# Shaping a minibinder around a tryptophan on a Roadblock/LAMTOR2 domain

A tryptophan stands out on the helical face of this target, a Roadblock/LAMTOR2 domain-containing protein from a Euryarchaeota archaeon. Beside it lies a largely nonpolar strip, bordered by charged residues.

Target sequence: MASLVDGDVVGASPNLDGLLGAFLGEVPDATGVLVTGESGNPIASKLAAERIQLIAASAMATLAAWAGEVVAANLRLSGMWGVTIEGPTWKVIVAPTPSHAAVVLVTLEKPSDAPRVQRALPGLLRAVDRSLGGRKTQ

Starting minibinder, 67 residues: SEELIESLQSKMKELSKLMKKLRAKGGESFFGFDDDDDDDEEIKEILSKAKELMSEILEEIFILLSQ

Predicted complex (target, then binder):
């Protein structure tokens, strides 16, 4: 079992729970993460929330990403990386994966190294896409 | 409230389909600058349905969060 973690299993697409845990370990300023499916359903999370709150947050994250796409298109701006919502002591980043198969929501508490979180986020988005692409044979 | 959760998820799936249709029409990239009324009417219908669904979805989300 241990040899598979460093060899064949690591060479394959990691599961979402492991991927989210690794992200939070790499970027300790991030306090939570949530992955939603294409239709706004919760798929995976490392977020301190009840089931109903996760369902609502997943739908709202998906709606936020869709709204950002519409804003960019309406203003004739190319590409949309994500939506950032910022409060006095917190920040939430919502970003679709490149394939649009998922939307990822990340929570941060301030003070935080937001640039470090922003630098790590694209890798997470690509890894989520790879994990979901490996499951296409549903 | 499992019925409300099922209703919300069903409406989100329907809205996802409408967003896919909008992306397929390329409206976000060009905004329909020509005067082709047939394409404009279809886009308007999709947006009208999406608006109604978003309103219902937001209402159901707030009901879920208020219980």
């Amino acid at each position: 079992m241990a040899s598979l973690v460093d060899g064949d299993v690591v060479g394959a697409s990691p599961n979402l729970d492991g991927l989210l845990g690794a992200f939070l370990g790499e970027v300790p300023d991030a306090t939570g993460v949530l992955v939603t499916g294409e239709s706004g359903n919760p798929i995976a999370s490392k977020l301190a929330a009840e089931r109903i709150q996760l369902i609502a947050a997943s739908a709202m994250a998906t709606l936020a990403a869709w709204a950002g796409e519409v804003v960019a298109a309406n203003l004739r701006l190319s590409g949309m990386w994500g939506v950032t919502i910022e409060g006095p002591t917190w920040k939430v980043i919502v970003a679709p994966t490149p394939s649009h198969a998922a939307v990822v929501l990340v929570t941060l508490e301030k003070p935080s190294d937001a640039p470090r979180v922003q630098r790590a986020l694209p890798g997470l988005l690509r890894a989520v896409d790879r994990s979901l692409g490996g499951r296409k044979t549903q | 409230s499992e019925e409300l959760i099922e209703s919300l998820q069903s409406k989100m799936k329907e809205l996802s389909k409408l967003m896919k249709k909008l992306r397929a029409k390329g409206g976000e990239s060009f905004f329909g600058f020509d005067d082709d009324d047939d394409d404009d009417e279809e886009i308007k219908e999709i947006l009208s349905k999406a608006k109604e669904l978003m309103s219902e979805i937001l209402e159901e989300i707030f009901i879920l969060l208020s219980q």

All structures and binding outcomes here are computed predictions, not measurements.

The binder's first helix covers target Trp66 and forms salt bridges with target Glu38, Arg51 and Glu69. Its second helix lies along target Ile52, Ala56, Ala59 and Met60, and its loop reaches target Ala73 and Asn74. Each variant is built on and compared with the baseline, the best design so far.

## The two helices and their connecting loop

F31L+I57M+I61M is evaluated for its effect on binding, and the prediction is unfavorable. In the baseline, the loop's Phe31 rests on target Ala73 and Asn74, while the second helix's Ile57 grazes target Leu63 and its Ile61 covers target Ala59 and Met60. The variant cannot be placed reliably, so its contacts offer no explanation.

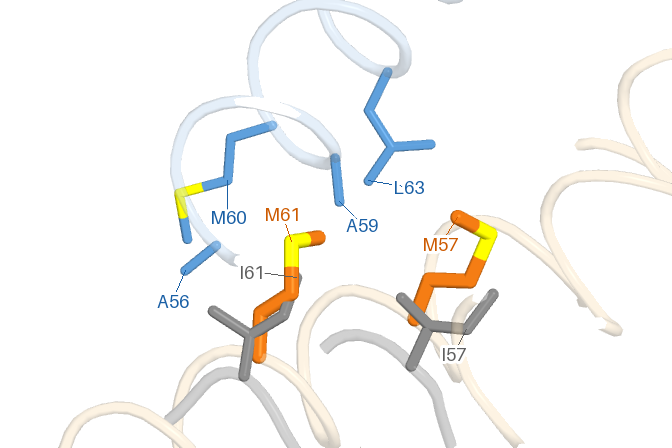
I61M and I57M near target Ala56, Ala59, Met60 and Leu63, with old side chains gray, new ones orange and target residues blue. Throughout, dashed lines are the polar contacts of just the one model drawn; a bond that most other predictions lack is treated as absent in the text.

E2D+L8F+L64Q against the baseline gives a large predicted advantage to the baseline. Originally, binder Glu2 pairs with target Arg51, binder Leu8 brushes target Ile55, and binder Leu64 meets target Ile52. No dependable pose emerges afterward. A shorter acid, a bulkier ring or a polar amide facing isoleucine could each be responsible.

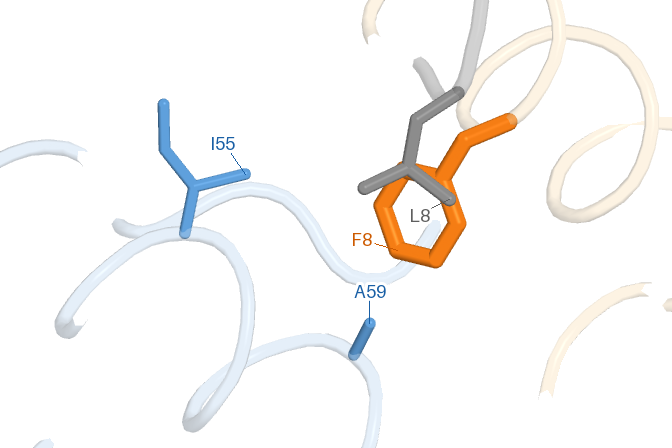
L8F beside target Ile55 and Ala59.

S16Y+M19R+L65N yields a binder predicted to be looser. Binder Ser16 and Met19 both lie against target Trp66, and binder Leu65 against target Ala56. The new arrangement is uncertain, but replacing two nonpolar contacts with a charge and an amide plausibly hurts.

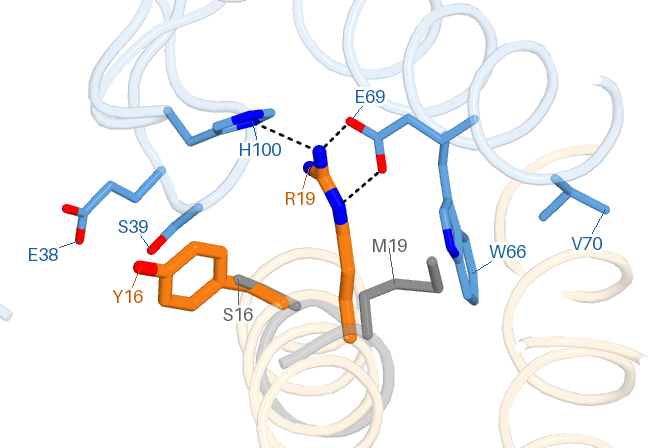
M19R and S16Y around target Ser39, Trp66 and Glu69.

Swap in E28L+S29A+F31W and the binder ends up stronger in the prediction. Loop positions 28 and 29 previously had no lasting contact. Now binder Leu28 makes a backbone hydrogen bond to target Asn74, binder Ala29 sits on target Ala73, and binder Trp31 meets target Val70 instead of Ala73 and Asn74. The more hydrophobic loop seems to fit this helix end better, though no single change can claim the gain. All three enter the baseline.

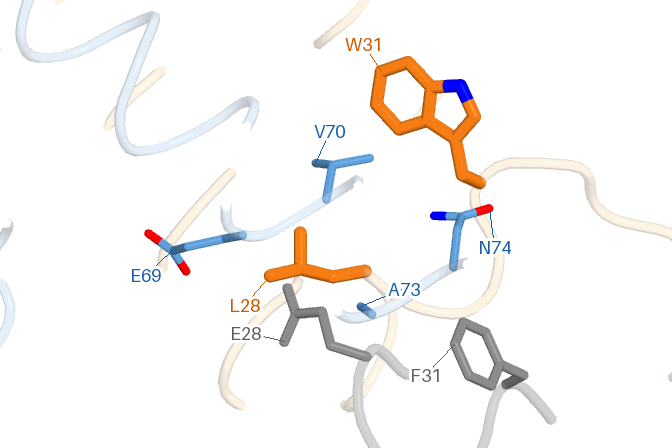
F31W and E28L near target Glu69, Val70, Ala73 and Asn74, with the old binder laid onto the new pose.

## The polar rim and the nonpolar strip

As far as predicted binding goes, Q9R+K20R+I61L is detrimental. Binder Gln9 skims target Pro42 and Ile55, whereas its replacement finds no regular partner. Binder Arg20 keeps the salt bridge to target Glu38, and binder Leu61 adds target Ala56. The loop's contacts also rearrange and binder Leu58 leaves target Leu63, so the cause is unresolved.

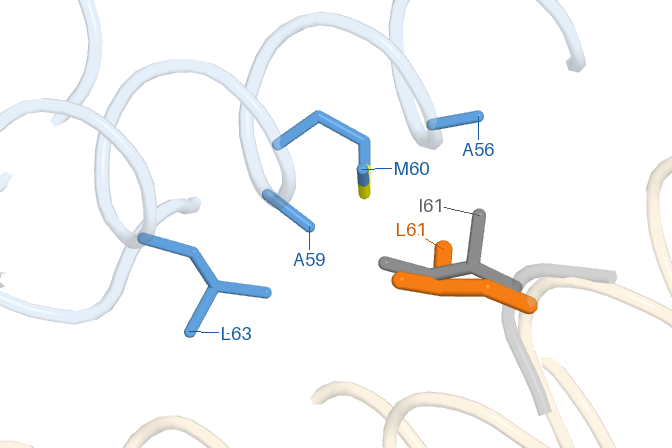
I61L among target Ala56, Ala59, Met60 and Leu63.

K20R+E52K is probably a neutral change for modelled binding, and the baseline stays. Either positive side chain at binder position 20 pairs with target Glu38, while binder position 52 has no stable contact with either charge.

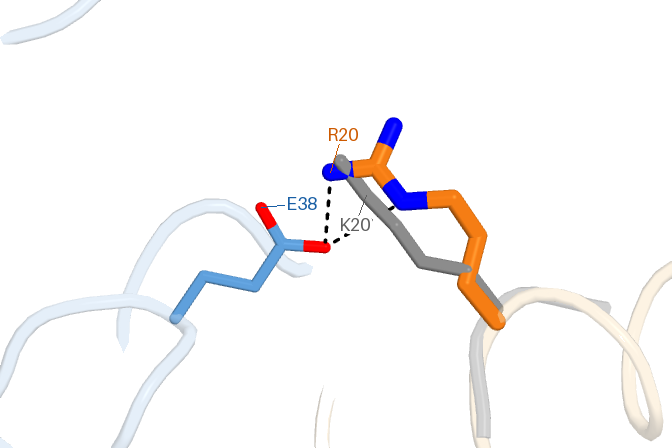
K20R beside target Glu38.

When L8Y+R23N is evaluated for binding, the computed call is strongly unfavorable. Binder Tyr8 reaches target Ala59, where leucine only brushed target Ile55. Binder Arg23 paired with target Glu69 and leaned on target His100, but the short, neutral asparagine loses that bridge and hardly reaches the histidine. The whole pose shifts, perhaps from the lost charge, the added bulk or both.

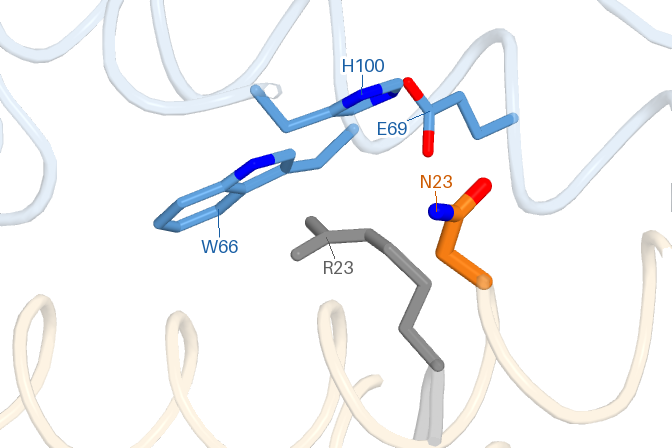
R23N near target Trp66, Glu69 and His100.

Comparing K13G+L58V+L65F with the baseline, predicted binding favors the baseline by a wide margin. Binder Gly13 keeps little of lysine's contact with target Ser39, and binder Val58 no longer reaches target Leu63. Binder Phe65 adds target Met60 to Ala56, evidently without compensating. Glycine and valine also favor helices less than the residues they replace.

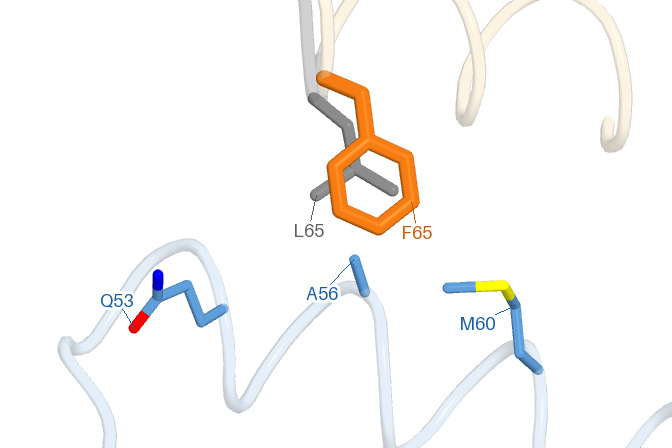
L65F near target Gln53, Ala56 and Met60.

Applying E2V+Q9F+W31F yields looser predicted binding. Binder Phe9 extends onto target Gly40, Asn41 and Ile55, and binder Phe31 still covers target Val70. Binder Val2, however, cannot pair with target Arg51. Both variants that alter binder Glu2 fare poorly, which suggests that its salt bridge matters.

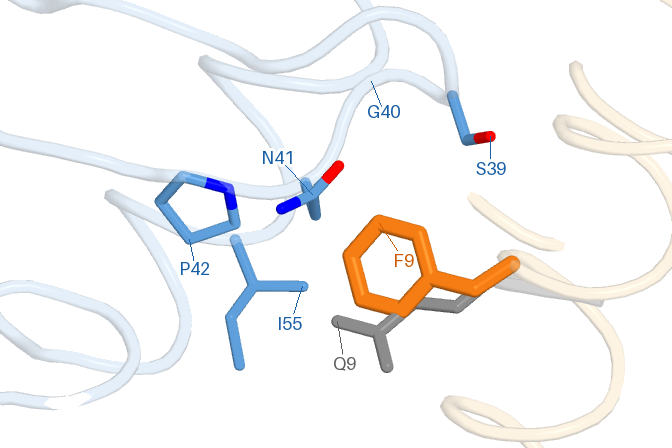
Q9F beside target Gly40, Asn41 and Ile55.

With Q9R+K20R swapped in, the binder is expected to be weaker. The bridge to target Glu38 survives, but binder Arg9 again gives up glutamine's light contacts, and binder Leu58 again leaves target Leu63. Since K20R was tolerated alongside E52K, Q9R is the likelier liability in this baseline.

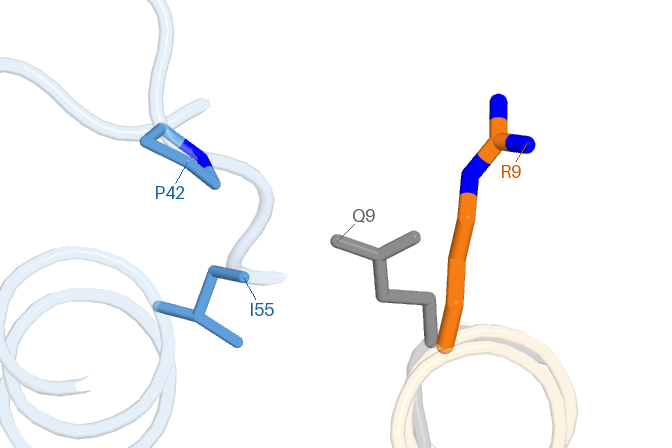
Q9R near target Pro42 and Ile55.

## Around target Leu63 and Trp66

For predicted binding, L15A+I63E is neutral, and it is not carried forward. Binder position 15 still touches target Trp66 as alanine, and binder position 63 stays out of the interface. Binder Met54 gains contact with the tryptophan, possibly making up for the smaller side chain.

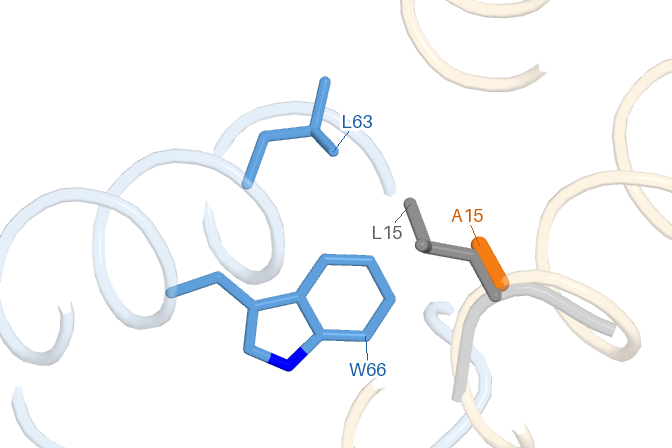
L15A beside target Leu63 and Trp66.

L15Q+L28R+I61T probably makes a much worse binder, by the prediction. Binder Gln15 stays on target Trp66, binder Arg28 loses the backbone hydrogen bond to target Asn74, and binder Thr61 trades target Ala59 for Ala56. Each change makes a hydrophobic position more polar, and polar groups are costly to bury without a partner, which may explain the drop.

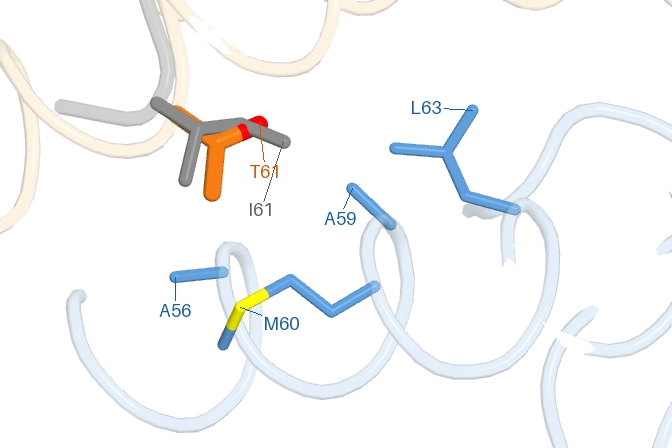
I61T among target Ala56, Ala59, Met60 and Leu63.

K13R+L15F is assessed for binding, and the computed call is favorable. Binder Arg13 touches target Ser39 as lysine did, while binder Phe15 spans target Leu63 and Trp66, where leucine met only the latter. Binder Lys20 and Arg23 now lie against the tryptophan as binder Met12 and Ser16 withdraw from it. The broader ring plausibly fills this nonpolar patch better, although the two changes are not separated. Both join the baseline.

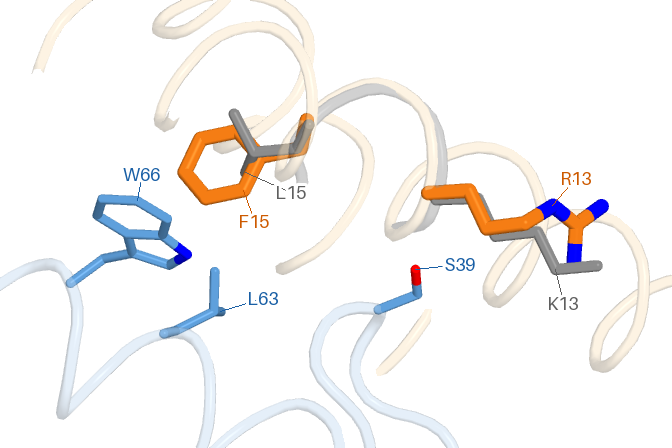
L15F and K13R near target Ser39, Leu63 and Trp66.

R23Q+I61E against this new baseline leaves the baseline far ahead in predicted binding. Binder Gln23 still touches target Trp66 but loses the salt bridge to target Glu69 and the hydrogen bond to target His100. Binder Glu61 leaves target Ala59 and puts an acid against the nonpolar target Ala56 and Met60. Either change could be costly.

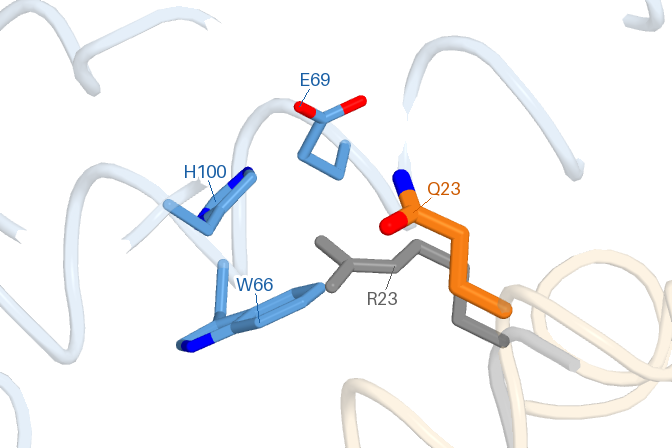
R23Q near target Trp66, Glu69 and His100.

Q9R+F15A produces a binder modelled as looser. Binder Arg9 exchanges faint contacts for one with target Asn41. Binder Ala15 keeps target Trp66 but loses target Leu63, and the packing around the tryptophan largely reverts to its earlier form. This supports the idea that binder Phe15 organizes the patch.

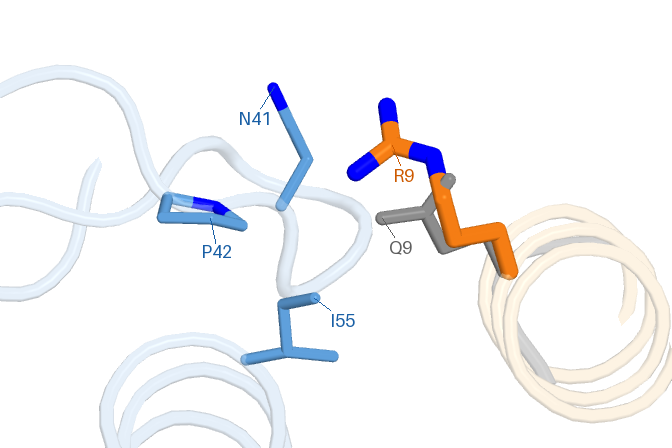
Q9R beside target Asn41, Pro42 and Ile55.

## The target's alanine patch and Glu38 loop

Swap in A24E+I61L and the design is predicted to bind much like the baseline, which stays. Binder position 24 has no persistent contact before or after. Binder Leu61 covers target Ala56 and Ala59 instead of Ala59 and Met60, so this patch appears to accept either branched hydrocarbon.

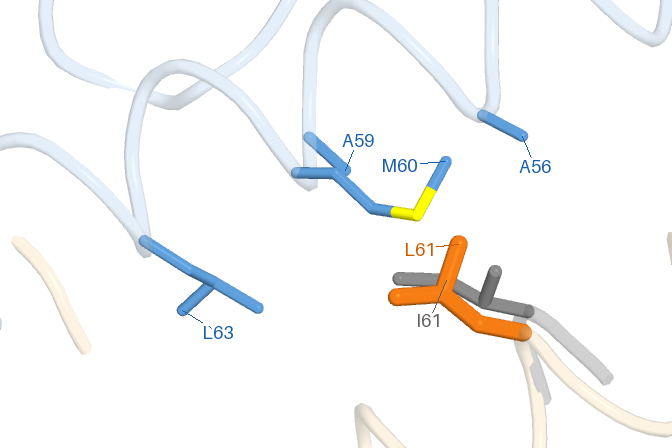
I61L near target Ala56, Ala59, Met60 and Leu63.

In terms of computed binding, K20R+M54I+I61L is neutral, and it is not kept. Binder Arg20 remains against target Glu38 and Trp66, though without the salt bridge, and binder Leu61 trades target Ala59 for Ala56. Binder Ile54 picks up target Leu63 as binder Leu58 releases it, perhaps an even exchange.

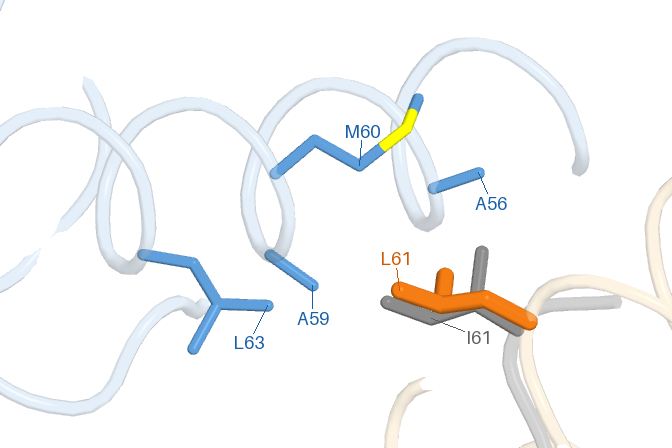
I61L with target Ala56, Ala59, Met60 and Leu63.

The prediction marks S16F+F33I as probably a worse binder. Binder Phe16 touches target Glu38, Thr62, Trp66 and His100, but gives up serine's hydrogen bond to the backbone of that glutamate. Binder Arg23 also loses its hydrogen bond to target His100, and binder position 33 its faint touch on target Asn74. The added packing may not repay the lost polar bonds.

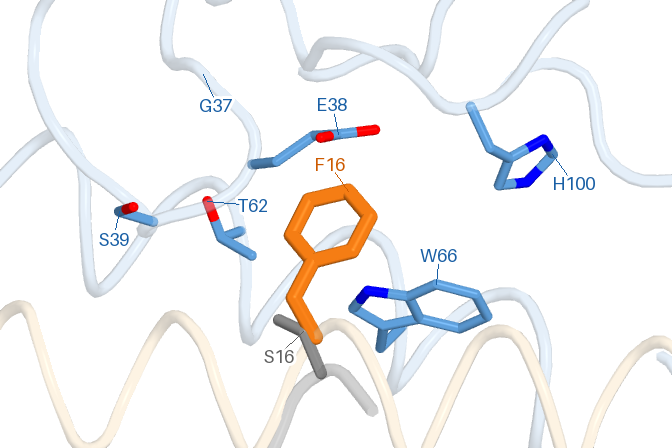
S16F among target Glu38, Thr62, Trp66 and His100.

Q9R+R13K+K20R is evaluated for binding, and the prediction is neutral, leaving the baseline in place. Binder Lys13 keeps target Ser39, binder Arg20 keeps target Glu38 and Trp66, and binder Arg9 has no settled partner. Arginine at position 9 is therefore not always harmful, and the contacts do not explain why. Tolerance of lysine at 13 hints that Phe15 supplied most of the earlier gain.

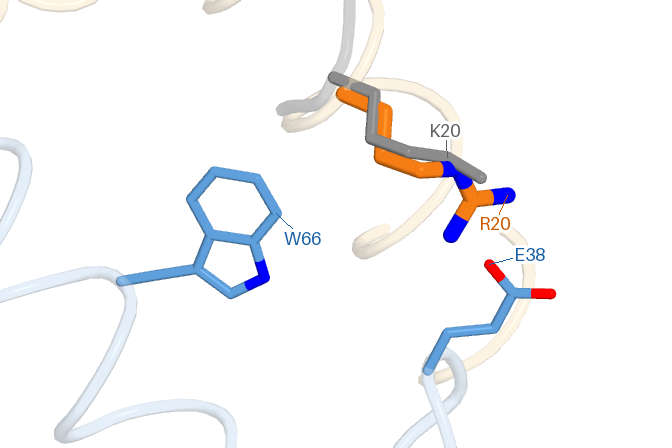
K20R beside target Glu38 and Trp66.

## The whole interface

The best design carries K13R+L15F+E28L+S29A+F31W. It is predicted to bind far better than the start, with a confidently modelled interface.

Final sequence: SEELIESLQSKMREFSKLMKKLRAKGGLAFWGFDDDDDDDEEIKEILSKAKELMSEILEEIFILLSQ

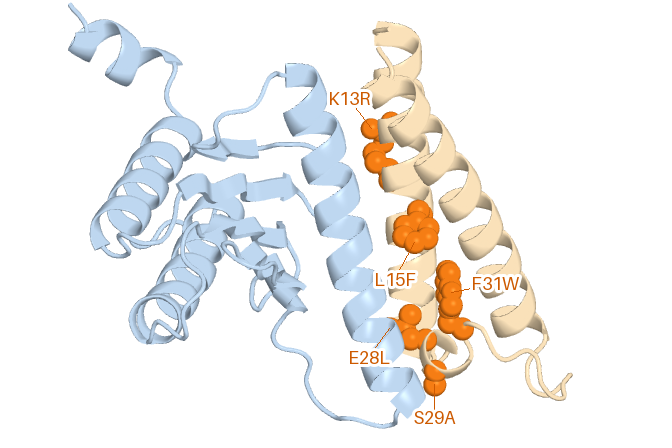
The final complex, with the target pale blue, the binder pale orange and side chains that differ from the start as orange spheres.

The predictions favor a hydrophobic center over target Leu63 and Trp66, with phenylalanine at binder position 15 supported by binder Met12, Met19 and Leu58. Binder position 61 suits isoleucine or leucine, and binder Ile5, Leu64 and Leu65 continue the nonpolar cover. In the loop, binder Leu28, Ala29 and Trp31 are favored as a set against target Glu69, Val70, Ala73 and Asn74.

Around that center, the predictions favor matched polar partners: binder Glu2 for target Arg51, binder Arg23 for target Glu69 and His100, and the small binder Ser16 for the backbone of target Glu38. Lysine or arginine serves at binder positions 13 and 20. They disfavor variants that put polar or charged groups on the nonpolar strip, shorten binder Arg23, replace binder Glu2 or place an aromatic ring at binder position 16. Because the changes come in groups, these preferences for individual positions remain inferences.